Antibody mutations against a bacterial nucleotidyltransferase domain

The target is a bacterial protein containing a polymerase beta nucleotidyltransferase domain. The site spans helices, strands and nearby loops, mixing hydrophobic and polar side chains.

Target sequence: MISDTEREAIIQCARKFGASRVYLFGSCTQKERGYHDIDIAVEGIPPHRFFKFYAEVMRQLNQPVDVIDLSEQNPLAQLVKERGIVIYG

Starting antibody Fv: VH: EVQLVESGGGLVRPGRSLRLSCTVSGFTFSLYRMSWVRQAPGKGLEWISFIRPKALGGTKEYAASVKGRFTISRDDSKNIAYLQMNSLKTEDTAVYYCTREQGGSNSPHSPSLMDVWGQGTTVTVSS VL: DIQMTQSPSSLSASVGDRVTITCRTSQDIDYLTAWYQQKPGKAPKLLIFDKEFLKTGVPSRFSGSGSGTVFTLTISSLQPEDFAAYYCQQDNGYLFTFGQGTRLEIK

This is the structural model for those sequences.
Amino acid sequence: MISDTEREAIIQCARKFGASRVYLFGSCTQKERGYHDIDIAVEGIPPHRFFKFYAEVMRQLNQPVDVIDLSEQNPLAQLVKERGIVIYG
Amino acid sequence: EVQLVESGGGLVRPGRSLRLSCTVSGFTFSLYRMSWVRQAPGKGLEWISFIRPKALGGTKEYAASVKGRFTISRDDSKNIAYLQMNSLKTEDTAVYYCTREQGGSNSPHSPSLMDVWGQGTTVTVSS
Amino acid sequence: DIQMTQSPSSLSASVGDRVTITCRTSQDIDYLTAWYQQKPGKAPKLLIFDKEFLKTGVPSRFSGSGSGTVFTLTISSLQPEDFAAYYCQQDNGYLFTFGQGTRLEIK
Repeated sequence: MISDTEREAIIQCARKFGASRVYLFGSCTQKERGYHDIDIAVEGIPPHRFFKFYAEVMRQLNQPVDVIDLSEQNPLAQLVKERGIVIYG
Repeated sequence: EVQLVESGGGLVRPGRSLRLSCTVSGFTFSLYRMSWVRQAPGKGLEWISFIRPKALGGTKEYAASVKGRFTISRDDSKNIAYLQMNSLKTEDTAVYYCTREQGGSNSPHSPSLMDVWGQGTTVTVSS
Repeated sequence: DIQMTQSPSSLSASVGDRVTITCRTSQDIDYLTAWYQQKPGKAPKLLIFDKEFLKTGVPSRFSGSGSGTVFTLTISSLQPEDFAAYYCQQDNGYLFTFGQGTRLEIK
């Protein structure tokens, strides 16, 4: 489970870059203990801005972060929805 | 923690086959594009192959140097990527790295970067 | 075909020096450009992606820039731990290409 500070940082990045939706998935959705990595997936960011978004999220978080780009009708969205939680959008 | 562990390297004679495995942990393997990169002794890095997630068709690409001889595959239920190397040549002698790719979209032409690397496994092809 | 040429092939420098490594492509690429560091006996690690962004944990003395066909990696004040091989990379969406590498050695 991610902290409120981490969640708010991700939401601020999503707004700054115009994301339409952000999912949280992987071990950081679990309540039990500290998580090793933060896994997020994002929709609605143009392809040429994706790595700028990724860089900003990395800068804001204290933990390693992995970001999956679900823009442009990405079939991976089904897998992410089964495993994750919407945190923005 | 994200980890990639290669195995299956060794000494083989030219013309023989070898299969490398990359066992992964700490991330949702089925969502990621995976690559193999090799490095001959004293030489630079050479990309070999990648395989896309099965949800994106599981499509594969190969460097010209290995096309037709090497086959990349994945087993998402076991969290393992494979490299089957047939018709080995002495110039295939290298350390072989498994890599995880962080990409910018799901299209076949989306650019990617290799954000996590395994420790490598050594393949020596000699008579 | 896109070709990448990295220069210099090797470089000797002293601690505290400013070092620049250049990667040139045969045509203007609209795709991702990255830089990797490899220390002896170790796997490569990502330093810089999308021309200029530092991977988490990379010291701020590293910087990247570029436009058109020329991309650079700069170390503003060389430290002992920076002696390594450096590789540029580009990805056009279906094939990766690495530069041939630059070996940075202590003078």

All structures and binding outcomes here are computed by a model, with none measured in a laboratory. Numbering is sequential along each chain. Antibody residues are marked heavy-chain or light-chain, and each step is compared with the working design, the best so far.

Step 1. Heavy-chain Ser30 grazes target Leu76 and Arg83, and light-chain Leu32 rests on target Phe51. What follows from mutating Ser30 to Pro and Leu32 to Ala?

Prediction: The ranking is about the same, and neither mutation is kept. Proline remains peripheral, and alanine still reaches target Phe51.

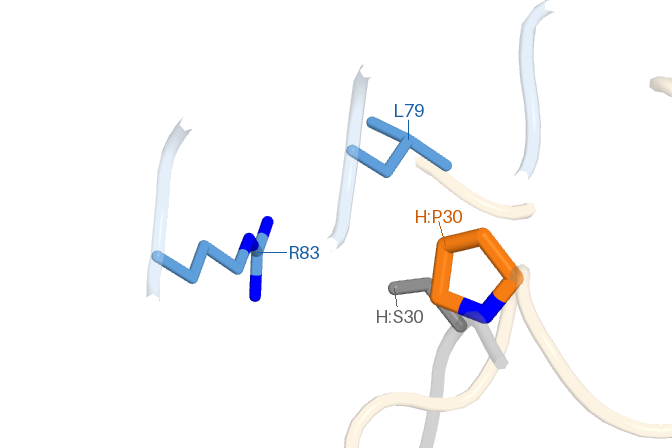
Heavy-chain Ser30 to Pro near target Leu79 and Arg83, with the old side chain gray, the new one orange and target residues blue. These views use one predicted model apiece and draw its polar contacts as dashes; some don't hold up in repeat predictions, and the text doesn't count them.

Step 2. Heavy-chain Gly104 has no steady partner, Asn106 brushes target Ser71 and Asn74, and heavy-chain Pro111 meets target Phe51. Light-chain framework residue Phe49 covers target Phe51, Tyr54, Ala55 and Met58. What about Gly104 to Leu, Asn106 to Tyr, Pro111 to Trp and Phe49 to Tyr?

Prediction: The variant ranks far worse and is dropped. It cannot be placed reliably on the target, perhaps because the larger side chains crowd the interface.

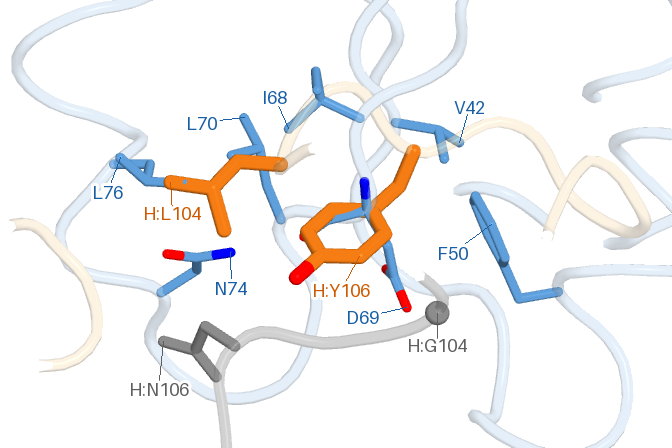
Heavy-chain Asn106 to Tyr and Gly104 to Leu, overlaid on the earlier pose near target Phe50, Asp69 and Asn74.

Step 3. Light-chain Thr56, in CDR-L2, only just reaches target Met58. What does Thr56 to Phe do?

Prediction: It is expected to help and joins the working design. The ring lies against target Met58, Asn62, Gln63 and Pro64, probably burying more surface where helix gives way to loop.

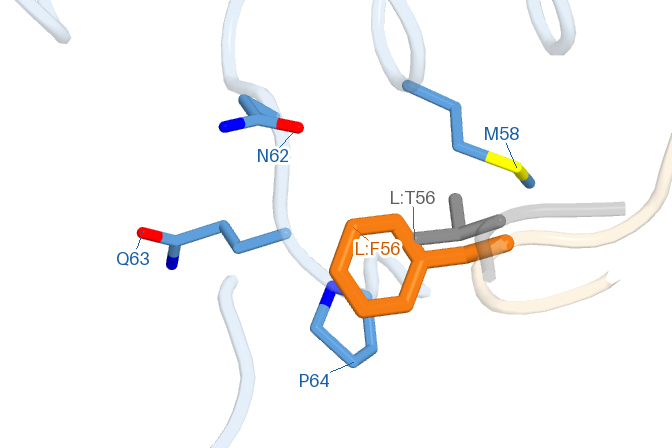
Light-chain Thr56 to Phe beside target Met58, Asn62, Gln63 and Pro64.

Step 4. Heavy-chain Ser112 skims target Phe51, which heavy-chain Leu113 presses against. Light-chain Phe49 covers the same helix, and light-chain Phe53 meets target Lys52 and Ala55. How do Ser112 to Gly, Leu113 to Phe, Phe49 to Leu and Phe53 to Met fare?

Prediction: Predicted binding is far weaker, so the working design stands. No dependable pose emerges, though losing two rings from the helix surface may contribute.

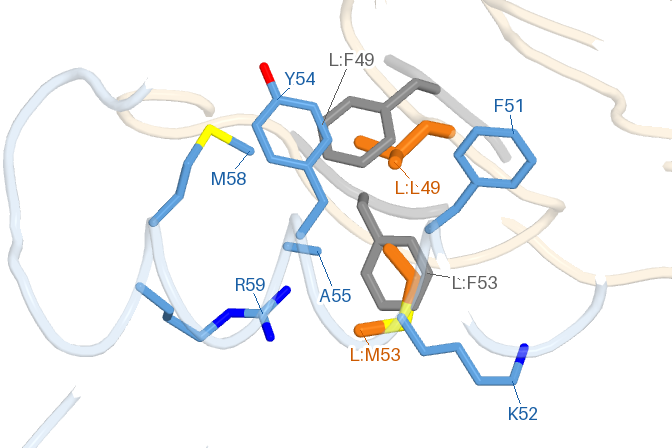
Light-chain Phe49 to Leu and Phe53 to Met near target Phe51, Lys52, Ala55 and Met58.

Step 5. Light-chain Phe49 and Phe56 both contact target Met58, among other residues. What happens with Phe49 to Tyr and Phe56 to Leu?

Prediction: This is a much poorer predicted binder and is discarded. Its placement is uncertain. Burying a hydroxyl could be costly, as could losing the ring at light-chain position 56.

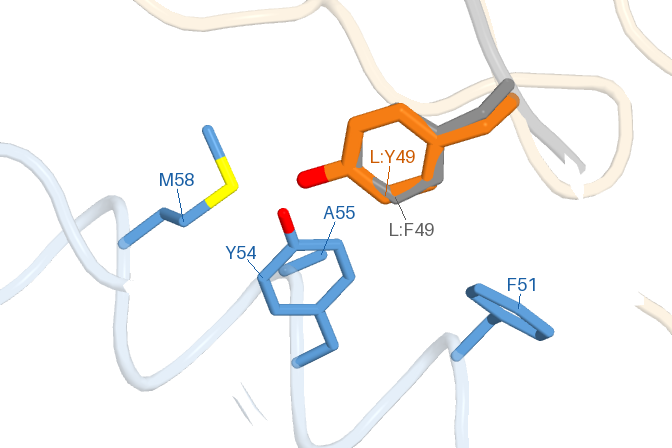
Light-chain Phe49 to Tyr with target Phe51, Tyr54, Ala55 and Met58.

Step 6. Heavy-chain Pro111 now only grazes target Phe51, while light-chain Lys55 brushes target Tyr54 and Met58. What comes of Pro111 to Arg and Lys55 to Met?

Prediction: The pair ranks better and is carried forward. Arginine stays marginal, whereas methionine settles against target Met58. Replacing a charge beside this hydrophobic patch is a plausible reason, although neither mutation is tested alone.

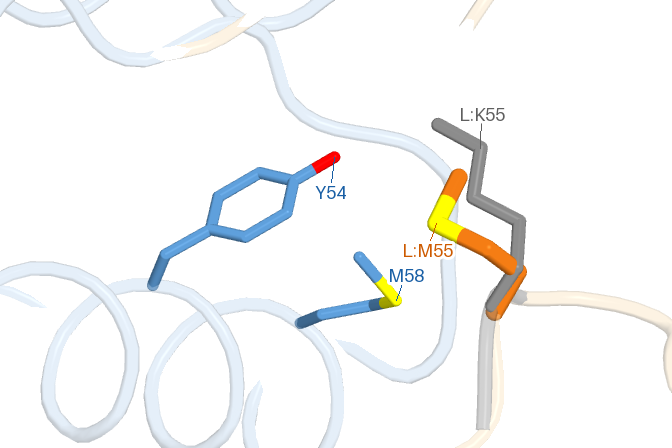
Light-chain Lys55 to Met beside target Tyr54 and Met58.

Step 7. Heavy-chain Gln102, in CDR-H3, lies on target Tyr54 and hydrogen-bonds to the target Val67 backbone. Light-chain Phe53 contacts target Lys52 and Ala55. What about Gln102 to Asn and Phe53 to Tyr?

Prediction: They are expected to hurt and are not kept. Asparagine bonds to target Tyr54 instead, apparently too short to reach the backbone. Tyrosine adds contact with target Phe51, but light-chain Asp50 loses its salt bridge to target Lys52, and light-chain Met55 its packing on target Met58.

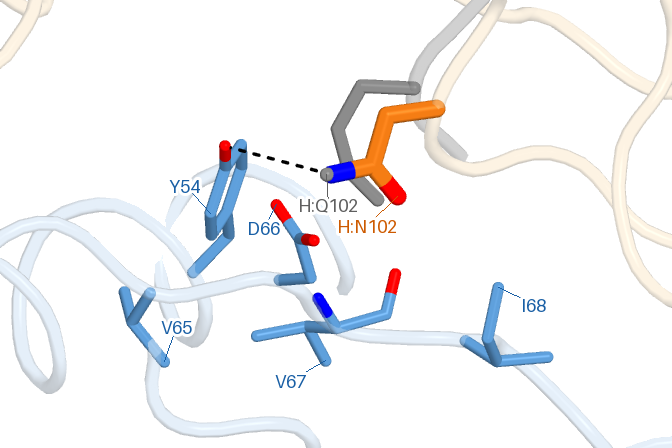
Heavy-chain Gln102 to Asn near target Tyr54, Asp66 and Val67.

Step 8. Light-chain Phe49 and Phe53 together span the target helix from Phe51 to Met58. How do Phe49 to Tyr and Phe53 to Asp compare?

Prediction: They rank far worse and are dropped. Aspartate and light-chain Glu52 both form salt bridges with target Lys52, but light-chain positions 49 and 55 stop packing against target Met58. The charge pairs seem a poor exchange for hydrophobic contact.

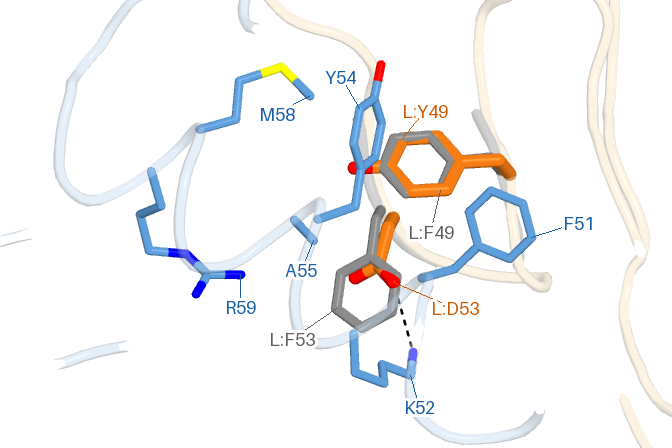
Light-chain Phe49 to Tyr and Phe53 to Asp with target Phe51, Lys52, Ala55 and Met58.

Step 9. Heavy-chain Ser112 lightly touches target Phe51, and light-chain Phe56 covers target Met58 and the following loop. What do Ser112 to Met and Phe56 to Asn do?

Prediction: Predicted binding is much weaker, and both are discarded. Methionine finds no steady partner, and asparagine retains only target Met58. The lost loop contacts probably matter, though heavy-chain Gln102 also loses its hydrogen bond to the target backbone.

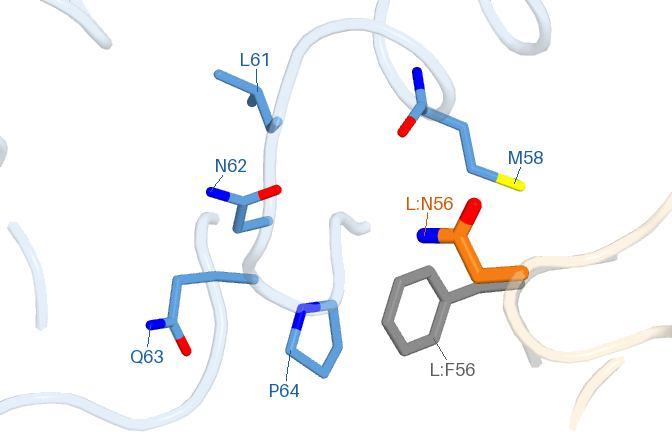
Light-chain Phe56 to Asn near target Met58, Asn62, Gln63 and Pro64.

Step 10. Heavy-chain Leu31 sits among target Phe25, Ile68 and Leu79, and heavy-chain Arg100 forms a salt bridge with target Asp66. Heavy-chain Arg111 skims the helix that light-chain Phe49 covers. What follows from Leu31 to Tyr, Arg100 to Asn, Arg111 to Tyr and Phe49 to Glu?

Prediction: The set is expected to hurt greatly and is rejected. Without a trustworthy pose the cause is unclear, but removing a charge pair and putting a charge on a hydrophobic surface are both suspects.

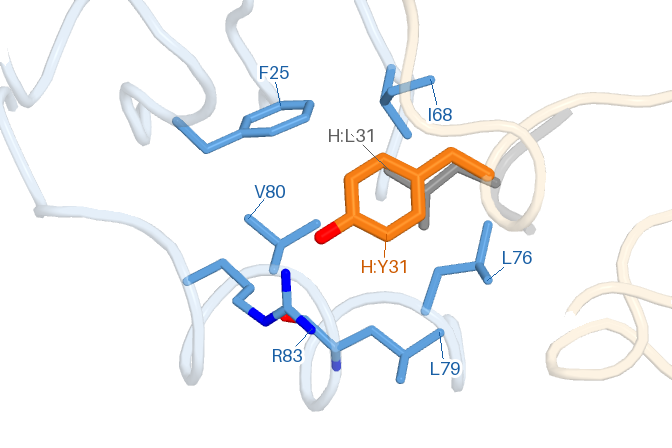
Heavy-chain Leu31 to Tyr, overlaid on the earlier pose among target Phe25, Ile68, Leu76 and Leu79.

Step 11. Light-chain Leu32 and Asp50 both touch target Phe51, and the aspartate pairs with target Lys52. What about Leu32 to Phe and Asp50 to Tyr?

Prediction: The result is a far poorer predicted binder, leaving the working design unchanged. Phenylalanine makes no lasting contact, and tyrosine keeps target Phe51 but cannot form the salt bridge. Either loss could be responsible.

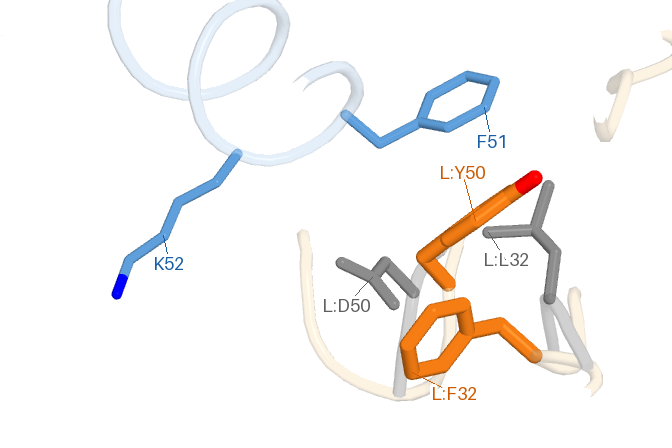
Light-chain Asp50 to Tyr and Leu32 to Phe beside target Phe51 and Lys52.

Step 12. Heavy-chain Gly103 brushes target Phe50, Phe51 and Val67, while light-chain Leu32 leans on target Phe51. How do Gly103 to Leu and Leu32 to Pro fare?

Prediction: The pair ranks worse and is set aside. Leucine makes only glancing contacts, and proline no steady ones. Heavy-chain Arg111 closes on target Phe51, which apparently cannot offset also losing the light-chain Asp50 salt bridge and Met55 packing.

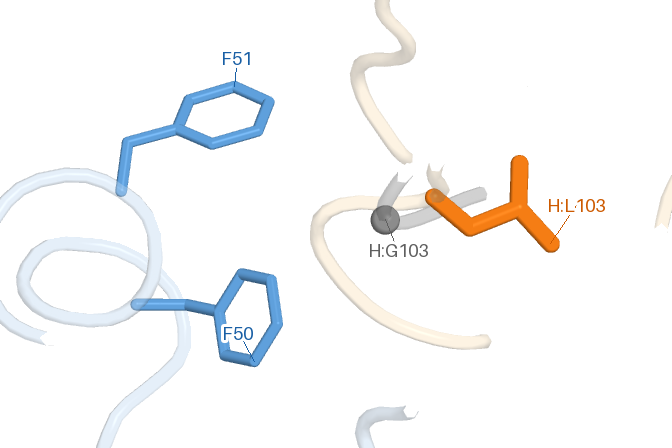
Heavy-chain Gly103 to Leu near target Phe50 and Phe51.

Step 13. Heavy-chain Asn106 touches and hydrogen-bonds to target Asp69. Heavy-chain Lys54 and Gly104 and light-chain Lys51 lack steady partners. What comes of Lys54 to Thr, Gly104 to Ser, Asn106 to Gly and Lys51 to Asp?

Prediction: Predicted binding is stronger, and all four enter the working design. Serine takes over the bond to target Asp69, and the new glycine's backbone bonds to target Ser71. Heavy-chain Leu31 and Gln102 gain contact with target Val80 and Val67, respectively. A better-seated CDR-H3 is the likely reason, though the lysine replacements, still without steady contacts, may contribute.

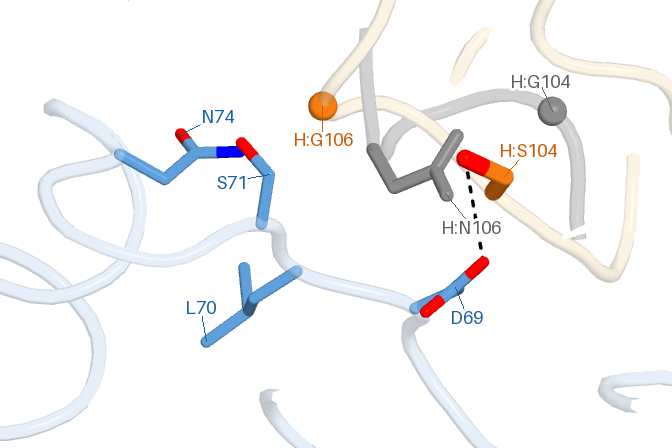
Heavy-chain Asn106 to Gly and Gly104 to Ser with target Asp69, Leu70, Ser71 and Asn74.

Step 14. Heavy-chain Arg100 pairs with target Asp66, heavy-chain Gly103 skims the target's helix and strand, and heavy-chain Gly106 bonds to target Ser71. Light-chain Phe56 covers target Met58 and the following loop. What about Arg100 to Lys, Gly103 to Ser, Gly106 to Asn and Phe56 to Tyr?

Prediction: The variant ranks far worse and is dropped. Lysine and tyrosine preserve their predecessors' contacts, serine stays marginal, and asparagine bonds to target Asn74 instead of Ser71. With small gains and losses elsewhere, the contacts do not explain so large a fall.

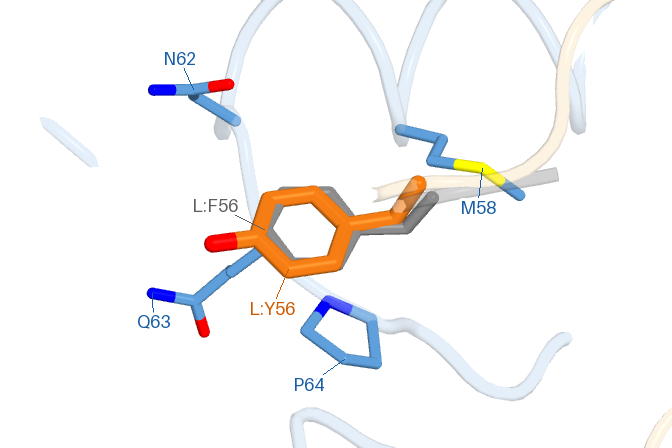
Light-chain Phe56 to Tyr beside target Met58, Asn62, Gln63 and Pro64.

Step 15. Heavy-chain Leu31 nestles among target Phe25, Ile68, Leu76, Leu79 and Val80. Heavy-chain Tyr32 and Ser104 meet target Ile68 and Asp69, respectively, and light-chain Leu32 meets target Phe51. What do Leu31 to Trp, Tyr32 to Leu, Ser104 to Asn and Leu32 to Gly do?

Prediction: Together they are expected to hurt, and none is kept. Leucine and asparagine preserve the old contacts, but tryptophan misses target Leu79, glycine leaves target Phe51, and heavy-chain Pro53 slips off target Leu76. These losses may outweigh new CDR-H3 contacts with the helix.

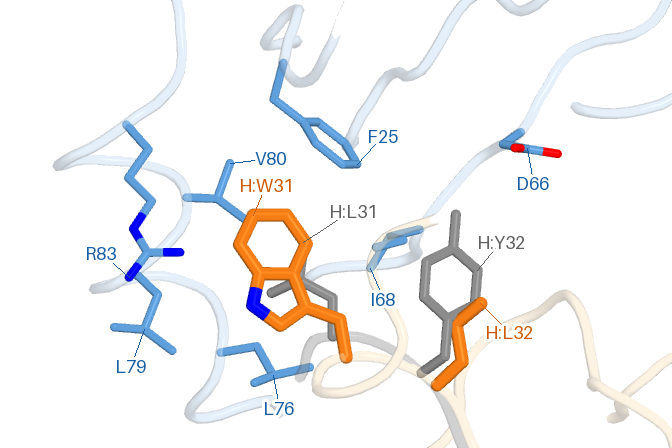
Heavy-chain Leu31 to Trp and Tyr32 to Leu among target Phe25, Ile68, Leu76 and Leu79.

Step 16. Heavy-chain Tyr32, in CDR-H1, rests on target Ile68. What happens with Tyr32 to Trp?

Prediction: Predicted binding is essentially unchanged, so tyrosine stays. Tryptophan adds contact with target Asp66 while heavy-chain Gln102 loses it, suggesting an even trade.

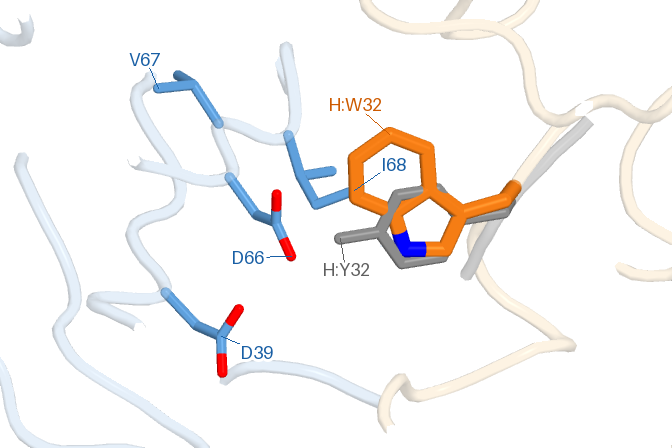
Heavy-chain Tyr32 to Trp near target Asp66 and Ile68.

Step 17. Heavy-chain Gln102 contacts target Tyr54, Asp66 and Val67, bonding to the valine's backbone, and light-chain Met55 lies against target Met58. How do Gln102 to Phe and Met55 to Gly fare?

Prediction: This much poorer predicted binder is discarded. The ring reaches target Phe50, Phe51, Tyr54 and Val67 but cannot supply the hydrogen bond, and glycine hardly reaches target Met58. Both losses may count.

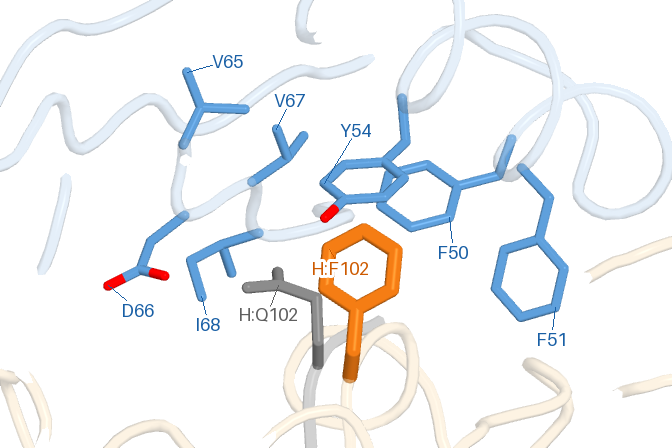
Heavy-chain Gln102 to Phe among target Phe50, Phe51, Tyr54 and Val67.

The best design overall comes from step 13. It ranks far better than the start, and its interface is predicted with confidence. It carries heavy-chain Lys54 to Thr, Gly104 to Ser, Asn106 to Gly and Pro111 to Arg, with light-chain Lys51 to Asp, Lys55 to Met and Thr56 to Phe.

Final design: VH: EVQLVESGGGLVRPGRSLRLSCTVSGFTFSLYRMSWVRQAPGKGLEWISFIRPTALGGTKEYAASVKGRFTISRDDSKNIAYLQMNSLKTEDTAVYYCTREQGSSGSPHSRSLMDVWGQGTTVTVSS VL: DIQMTQSPSSLSASVGDRVTITCRTSQDIDYLTAWYQQKPGKAPKLLIFDDEFLMFGVPSRFSGSGSGTVFTLTISSLQPEDFAAYYCQQDNGYLFTFGQGTRLEIK

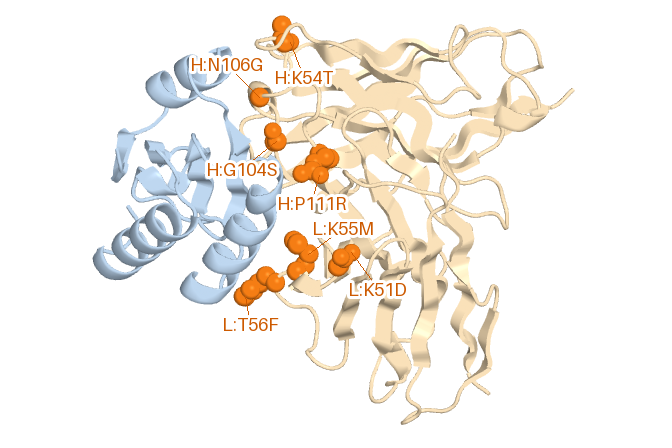
The final complex, with the target pale blue, the antibody pale orange and side chains that differ from the start as orange spheres.

Along the target helix from Phe51 to Met58 and the following loop, the predictions favor a hydrophobic surface built from light-chain Leu32, Phe49, Phe53, Met55 and Phe56 and heavy-chain Leu113, with light-chain Asp50 pairing with target Lys52. Only the gain from light-chain Phe56 is shown in isolation. From target Asp66 to Ser71, they favor salt bridging and hydrogen bonding by heavy-chain Arg100, Gln102, Ser104 and the Gly106 backbone. Heavy-chain Leu31 suits the hydrophobic patch around target Leu76, and heavy-chain position 32 accepts tyrosine or tryptophan.

The predictions disfavor replacing light-chain Phe49, giving up packing on target Met58, or sacrificing the hydrogen bond to the target Val67 backbone, although each warning rests on mutations made in combination.